The target is peptide methionine sulfoxide reductase MsrB.

Target sequence: MADPKHKSEREWSEELTPQQYHVLREKGTERPFSGEYDEFFEQGEYVCAGCGQKLFASDAKYSSGCGWPAFTRPSMGDAVAEHRDTTHGMIRTEVTCAKCDGHLGHVFPDGPVDQGGLRYCINSAALEFSGDTTDNKGE

Starting nanobody (VHH), numbered sequentially along the chain: QVQLVESGGGLVQSGDSLRLSCTASGRFFSGYDLGWYRQAPGKRRELVADIKTNGNTNYADSVKGRFTISRDNTKDTVYLQMNSLKPEDTAVYYCNALLDPTMFNYWGKGTQVTVSS

Backbone model:
């Protein structure tokens, strides 16, 4: 996969689970409180489930009570792209993976003020966790 | 502005059935995925069942075969039929409406279901 932005939707559908495809490629939203990473606070990194780009780190994850994984910031400023989303009669900021354009979720201005005031509200299905002990092989 | 109102909860015996209803207080249902969640004391809120705008349903493993979700868009109402109730089903049950893909949702205030042995 030299350039994930040139991968076809058929290739994506073959590589991703149906839930991952629905979120990353069809801009779907998982049900609140249903995702693998909603109540998950292990130390490590969250990478894009589609292309493997590092997106968030555990030190930015917090319990917002919103029903989806919440982060105060991405791991790098250029890891995600932000887009104005005026669909459904609302103004929101969509967050996508900068490498593969996969839909991740949204960012809202109601996050912790002392950490920049932003809440990155991200679908678990868009992420894969990588623990600090690498690959989580039963050490 | 939009409110979800649950009804049908109560105290029942193990093995009994209940039907929960949730009705929107305004014009509501176009475009929303609907769901029932529950929260027992000291536990995190969990999905029980959902029904998408296209009619597809999903159930928690613990309730498959016993609970049925349905929707009536003409009445702006979602239902949860709960059969063969068990004490572990005791919880506050919440109605949820999610405007996919927006992560925008509404929650009801919840209705208590208590199942005695």
């Amino acid at each position: 996969m030299a350039d994930p932005k040139h991968k076809s939707e058929r290739e994506w559908s073959e590589e991703l689970t149906p839930q991952q495809y629905h979120v990353l490629r069809e801009k779907g939203t998982e049900r609140p409180f249903s995702g693998e990473y909603d109540e998950f606070f292990e130390q490590g990194e969250y990478v894009c489930a589609g292309c493997g780009q590092k997106l968030f780190a555990s030190d930015a994850k917090y319990s917002s009570g919103c029903g989806w994984p919440a982060f105060t910031r991405p791991s790098m400023g250029d890891a995600v792209a932000e887009h104005r989303d005026t669909t459904h009669g609302m103004i929101r900021t969509e967050v996508t993976c900068a490498k593969c354009d996969g839909h991740l979720g949204h960012v809202f201005p109601d996050g912790p003020v002392d950490q920049g005031g932003l809440r990155y509200c991200i679908n678990s299905a868009a992420l894969e966790f990588s623990g600090d002990t690498t690959d989580n092989k039963g050490e | 502005q939009v409110q979800l109102v649950e009804s049908g909860g109560g105290l029942v015996q193990s093995g009994d059935s209940l039907r929960l209803s949730c009705t929107a207080s305004g014009r509501f249902f176009s475009g929303y995925d609907l769901g029932w969640y529950r929260q027992a004391p000291g536990k995190r809120r969990e999905l029980v069942a959902d029904i998408k705008t296209n009619g597809n349903t999903n159930y928690a493993d613990s309730v498959k075969g016993r609970f049925t979700i349905s929707r009536d868009n003409t009445k702006d109402t979602v239902y949860l039929q709960m059969n063969s109730l068990k004490p572990e089903d005791t919880a506050v049950y919440y109605c949820n409406a999610l405007l996919d893909p927006t992560m925008f949702n509404y929650w009801g205030k919840g209705t208590q279901v208590t199942v005695s042995s």

All structures and binding outcomes described here were computed, and none was measured.

## Mutant 1: Leu98Val

Leu98, in the binder's CDR3 loop, was shortened to a β-branched valine. The starting design, which served as the first parent, could not be placed reliably on MsrB, so the leucine had no assignable contacts. The mutant came out behind in the prediction. It had no dependable pose either, leaving the loss unexplained.

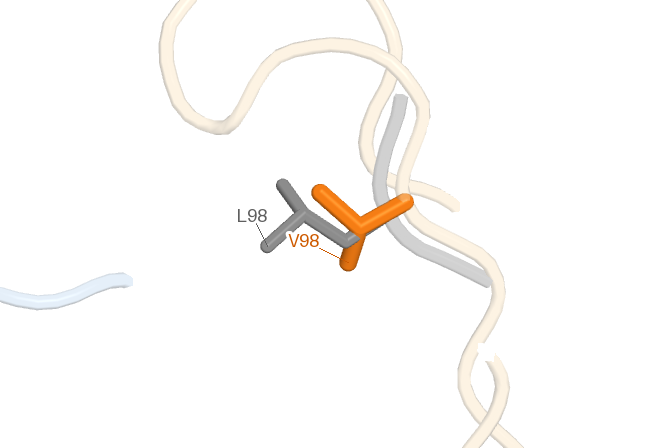
Leu98Val, with the old binder overlaid on the new pose, the old side chain gray and the new one orange; target residues, blue in the close-ups, are too distant to appear here. Here and below, any dashes link polar atoms that lie close in one sampled model; the text follows the consensus of the predictions, so the two can differ.

## Mutant 2: Asp100Arg/Pro101Val

Two CDR3 changes reversed the charge at position 100 and removed the proline ring at 101. Neither original residue had a known partner. The calculation disfavored the pair. The binding mode remained uncertain, and neither change could be blamed separately.

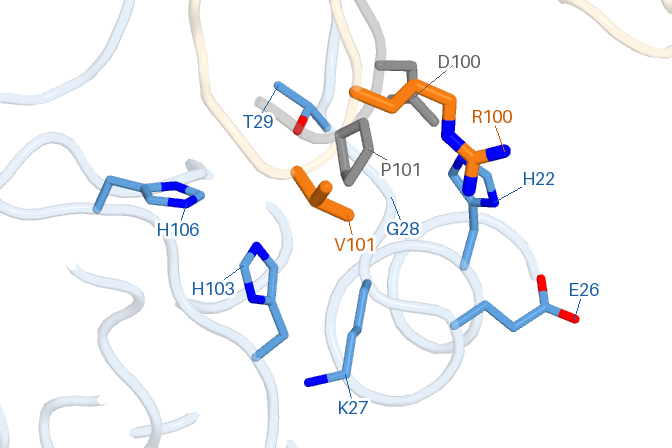
Asp100Arg/Pro101Val, with target residues including His22, Glu26, Lys27 and Thr29.

## Mutant 3: Gly35Tyr

A large aromatic side chain was added at Gly35 of CDR1, whose position relative to the target was undefined. This was predicted to destabilize the complex. No reliable interface emerged to suggest why.

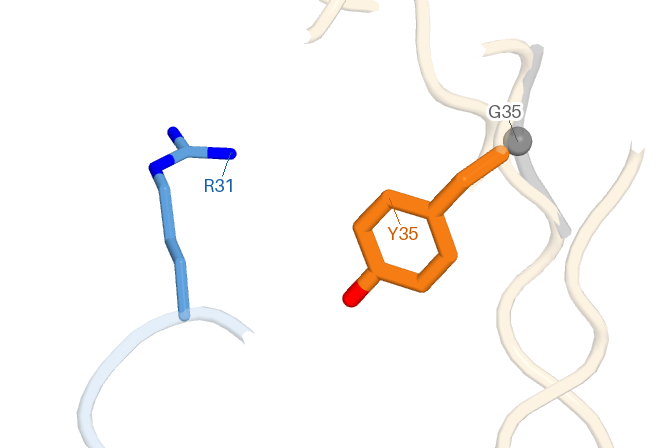
Gly35Tyr near target Arg31, with the old binder overlaid on the new pose.

## Mutant 4: Asn96Gly

Asn96, at the base of CDR3 and likewise without established contacts, lost its amide side chain. The prediction put the mutant behind, and the starting design remained the parent. Placement on MsrB was still too uncertain to support an explanation.

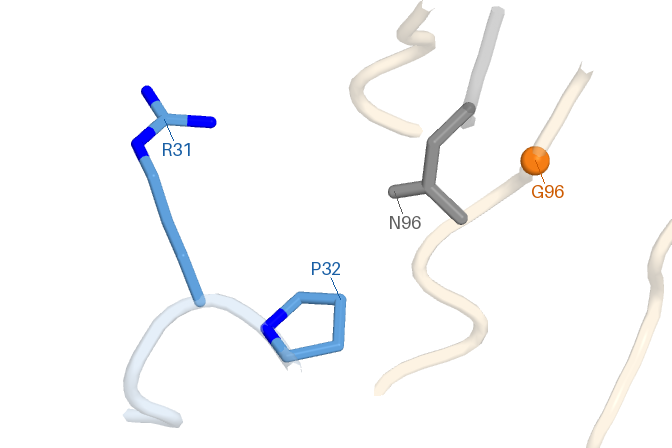
Asn96Gly beside target Arg31 and Pro32.

## Mutant 5: Pro101Gly

Pro101 of CDR3, with no identifiable partner, became glycine. The calculation strongly favored this mutant, and it became the parent. The binder now had a credible pose, with a backbone hydrogen bond from Gly101 to target Thr29. Proline restricts the backbone and lacks an amide hydrogen, whereas glycine allows unusual torsion angles and close approach. That freedom probably let the loop settle against the target.

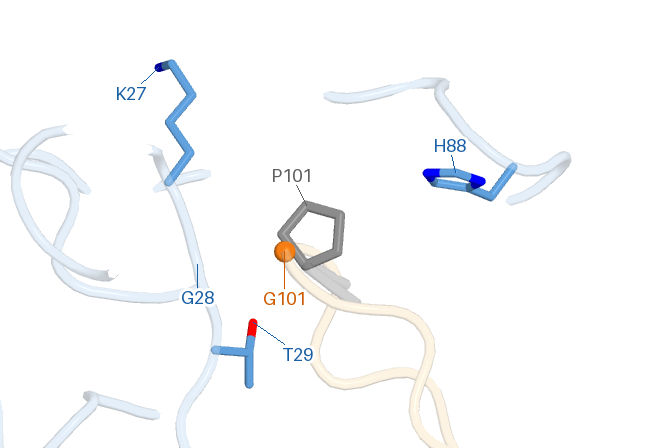
Pro101Gly with target Lys27, Gly28, Thr29 and His88.

## Mutant 6: Asp50Leu

Asp50 of CDR2, which lay against target Arg31, was replaced by leucine. The mutant fell far behind in the prediction and no longer had a well-defined pose. Leucine is roughly similar in shape but nonpolar, which suggests that a negative charge beside the arginine mattered, even though no salt bridge was modelled.

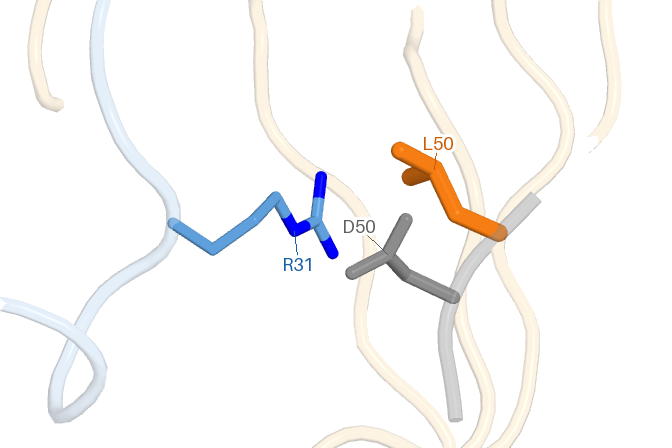
Asp50Leu next to target Arg31.

## Mutant 7: Asp50Thr/Gly101Ile

Threonine replaced Asp50 beside target Arg31, and isoleucine replaced Gly101, whose backbone bonded to target Thr29. A large destabilization of the complex was predicted. The binder could not be placed with confidence. The lost charge, the added bulk in the loop, or both may have been responsible.

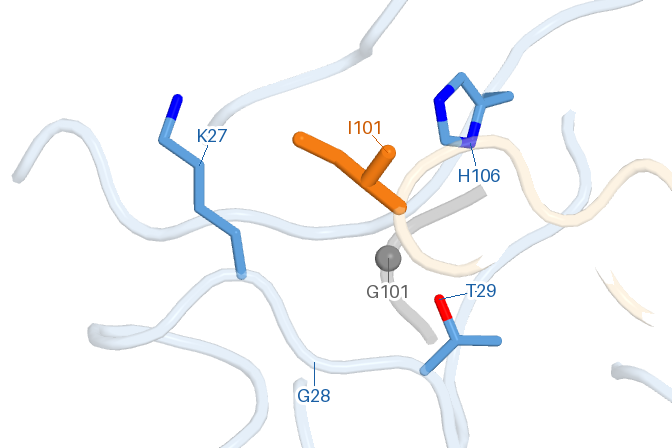
The Gly101Ile change with target Lys27, Gly28, Thr29 and His106.

## Mutant 8: Gly101Pro/Phe104Pro

Prolines were introduced in CDR3 at Gly101, the partner of target Thr29, and at Phe104, which rested on target Met90. The combination was heavily disfavored by the calculation, and the pose became unreliable. Restoring Pro101 reversed the earlier gain and could have been enough on its own, so little could be learned about position 104.

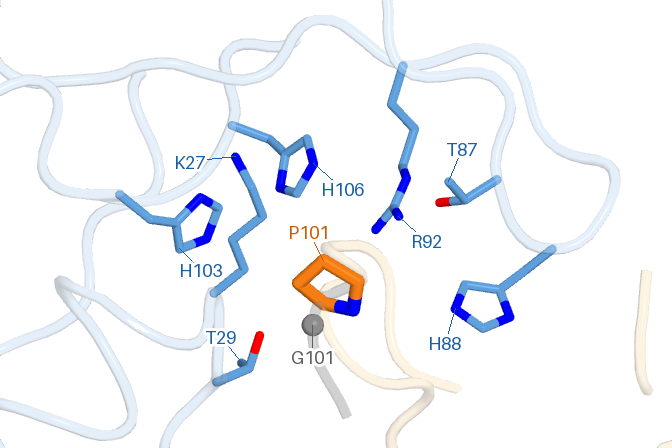
The Gly101Pro change, with target residues including Lys27, Thr29, His88 and Arg92.

## Mutant 9: Leu34Arg/Met103Ser

Leu34 of CDR1, which only grazed target Arg31, became arginine. Met103 of CDR3, nestled among target Thr29, Trp68, Cys121, Ile122 and Asn123, became serine. The prediction placed this mutant far behind the parent, with no trustworthy binding mode. A small polar serine would probably leave the methionine's pocket underfilled, and the new arginine might repel target Arg31. The two effects were not separated.

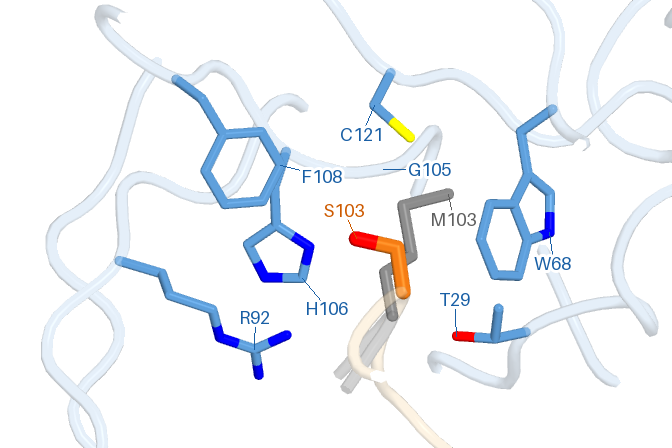
The Met103Ser change, with target residues including Thr29, Trp68, Phe108 and Cys121.

## Mutant 10: Leu99His

Leu99 of CDR3, which leaned on target His88, was changed to histidine. The calculation showed essentially no preference, and the parent was kept. His99 still lay against target His88, while binder Thr102 lost its backbone hydrogen bond to target Thr29. The imidazole ring apparently supplied packing comparable to that of leucine in this parent.

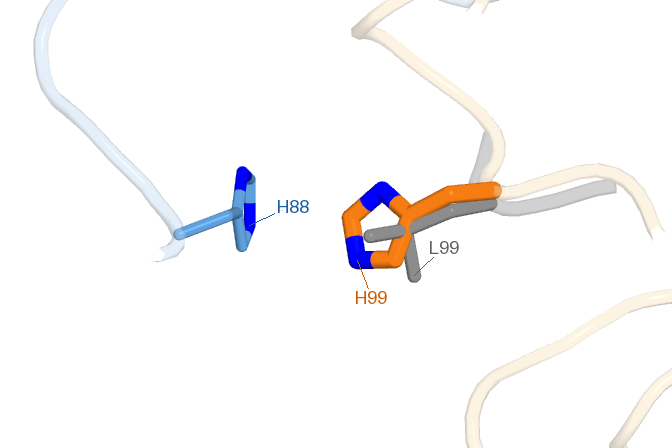
Leu99His beside target His88.

## Mutant 11: Asn96Ile/Phe104Asn

In CDR3, isoleucine replaced Asn96, which hydrogen-bonded to target Arg31, and asparagine replaced Phe104, which contacted target Met90. The pair was predicted to destabilize the complex.

Ile96 lacked the hydrogen bond and only brushed target Pro32, while Asn104 kept the Met90 contact. Elsewhere, binder Asp50 lost its packing with target Arg31, and binder Leu98 with target Thr29 and Trp68. Disruption around the arginine was a plausible cause, although neither change was tested alone.

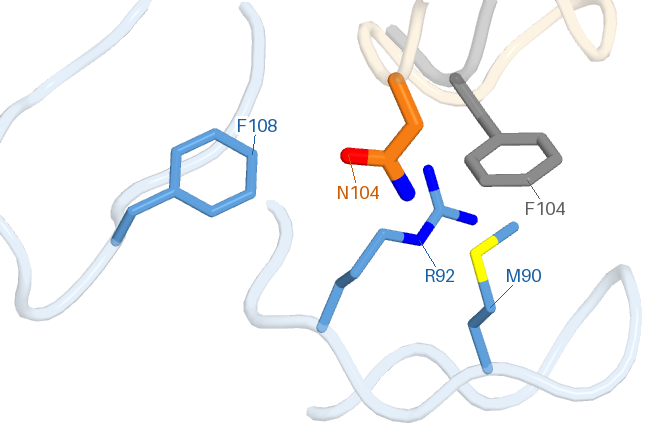
The Phe104Asn change with target Met90, Arg92 and Phe108.

## Mutant 12: Leu34Trp/Met103Ile

Leu34, in marginal contact with target Arg31, was enlarged to tryptophan, and Met103, in the pocket by target Trp68 and Cys121, became isoleucine. The calculation disfavored the mutant by a wide margin and gave no dependable pose. Isoleucine is hydrophobic, but its branched shape may not reach where a slender, flexible methionine does. The bulky tryptophan could equally have disturbed the binder's own packing.

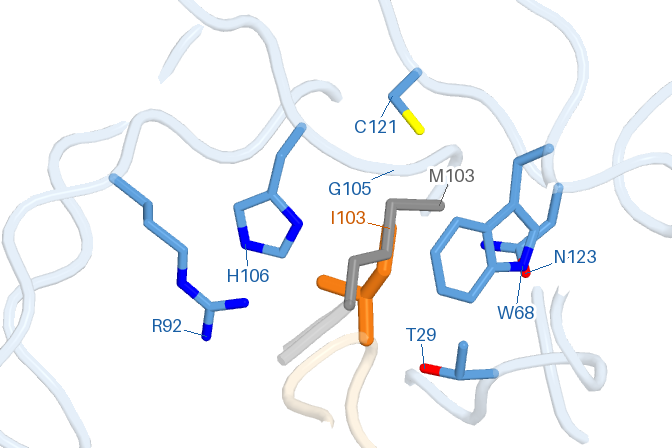
The Met103Ile change, with target residues including Thr29, Trp68, Cys121 and Asn123.

## Mutant 13: Leu99Pro

Proline took the place of Leu99, the neighbor of target His88. This was predicted to destabilize the complex severely, and the binder's placement became uncertain. Since histidine had been tolerated here, the likely problem was proline's constraint on the CDR3 backbone, more than the loss of leucine.

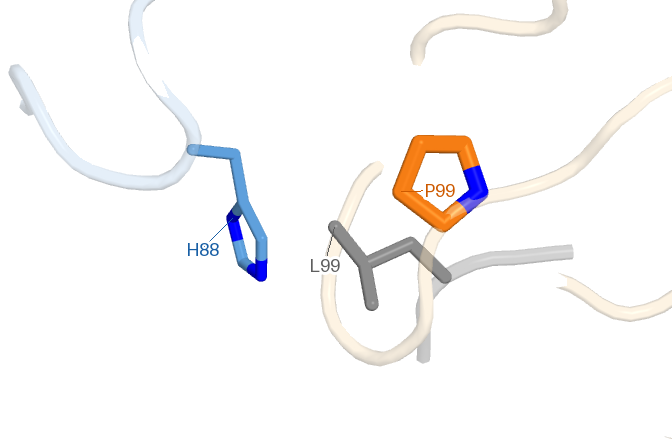
Leu99Pro near target His88.

## Mutant 14: Phe104Leu/Asn105Asp

In CDR3, Phe104, resting on target Met90, became leucine, and Asn105, lightly touching target Pro32 and Trp68, became aspartate. The mutant came out ahead in the prediction, and both changes were carried forward.

Leu104 kept the Met90 contact, and Asp105 now packed against target Trp68, although a salt bridge between binder framework Arg44 and target Asp38 was lost. An aromatic ring thus seemed unnecessary at 104. The closer fit to Trp68 may have helped, but the gain could be assigned only to the pair.

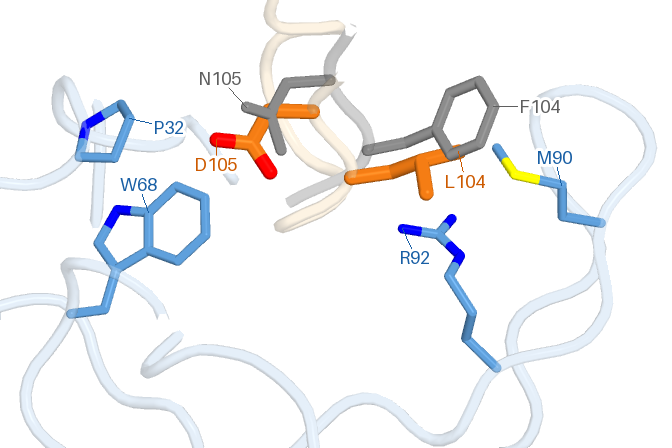
Phe104Leu/Asn105Asp with target Pro32, Trp68, Met90 and Arg92.

## Mutant 15: Gly31Thr

The binder's Gly31, in CDR1, had no persistent contact with MsrB and was changed to threonine. The change was predicted to stabilize the complex, making this mutant the parent. Thr31 found no lasting partner either, so contacts did not explain the gain. One possibility is that threonine made CDR1 less flexible.

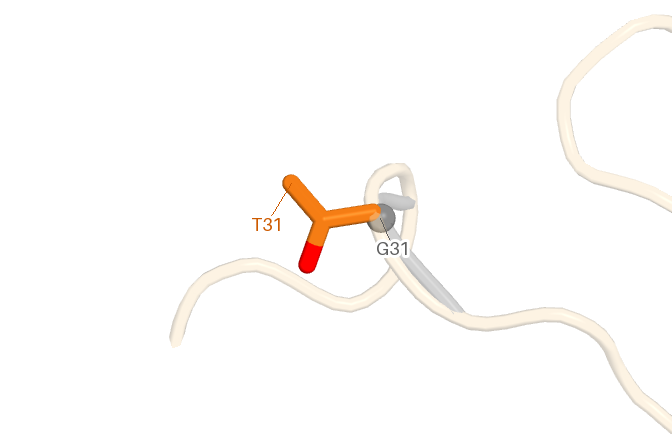
Gly31Thr, with no target residue near enough to be drawn.

## Mutant 16: Leu99His

Histidine again replaced Leu99 against target His88, now in a parent that also carried Thr31, Leu104 and Asp105. This time the calculation disfavored it. His99 formed a hydrogen bond to target His88 where leucine had packed. Such a bond may not repay the cost of removing water from polar groups. Histidine offered no advantage in either parent, and its exact effect seemed to depend on the surrounding sequence.

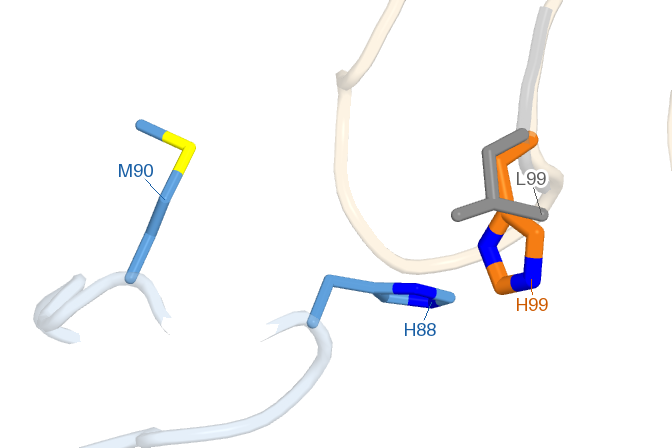
Leu99His with target His88 and Met90.

## Mutant 17: Gly101Ala

A methyl group was added at Gly101, whose backbone hydrogen-bonded to target Thr29. The mutant came out far behind in the prediction.

Ala101 kept that bond, packed against target Lys27 and formed a main-chain hydrogen bond with it. Binder Asp100 and Trp107 also gained contacts, with target Gly28 and Pro32 respectively. These additions did not explain the loss. The loop may need a backbone geometry that is comfortable only for glycine, an inference consistent with the poorer predictions for designs carrying proline, valine or isoleucine here.

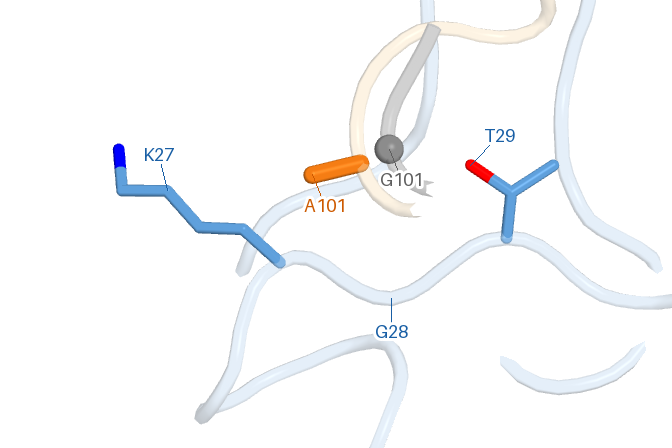
Gly101Ala with target Lys27, Gly28 and Thr29.

## What the predictions favor against MsrB

The best design overall was mutant 15, carrying Gly31Thr/Pro101Gly/Phe104Leu/Asn105Asp. It came out far ahead of the start in the prediction, and its interface was modelled with moderate confidence.

Final sequence: QVQLVESGGGLVQSGDSLRLSCTASGRFFSTYDLGWYRQAPGKRRELVADIKTNGNTNYADSVKGRFTISRDNTKDTVYLQMNSLKPEDTAVYYCNALLDGTMLDYWGKGTQVTVSS

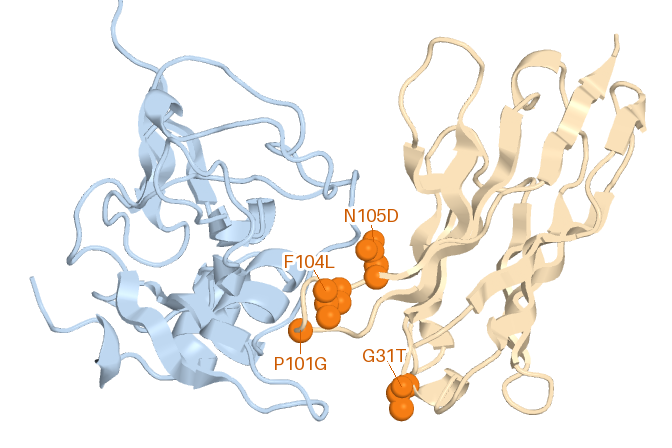
The whole final complex, with the target pale blue, the binder pale orange and the side chains that differ from the start as orange spheres.

CDR3 carried much of the modelled interface. Binder Met103 sat among target Thr29, Trp68, Phe108, Cys121, Ile122 and Asn123. Binder Asp100, Gly101 and Thr102 all hydrogen-bonded to target Thr29, with Asp100 also bonding to target His22 and Thr102 to target Arg92. Around them, binder Leu98 and Asp105 lay against target Trp68, Leu99 against target His88, and Leu104 against target Met90.

A second patch centered on target Arg31, which hydrogen-bonded to the binder's Tyr37, Asn96 and Asp33 backbone and was flanked by its Leu47, Asp50 and Leu98. The framework also contributed Arg44, in a salt bridge with target Glu39, and Trp107, against target Phe33.

The predictions favor glycine at binder position 101 most clearly, along with leucine at 99, threonine at 31, and the acidic Asp50 and polar Asn96 around target Arg31. On the evidence of paired changes only, they also favor a long, flexible hydrophobic side chain at 103, leucine at 34, and Leu104 together with Asp105. They argue against proline at 99 or 101, even a small side chain at 101, and hydrophobic replacements for the arginine's polar neighbors. Extra contacts alone did not improve predicted binding, and preserving the shape of CDR3 appeared to matter more.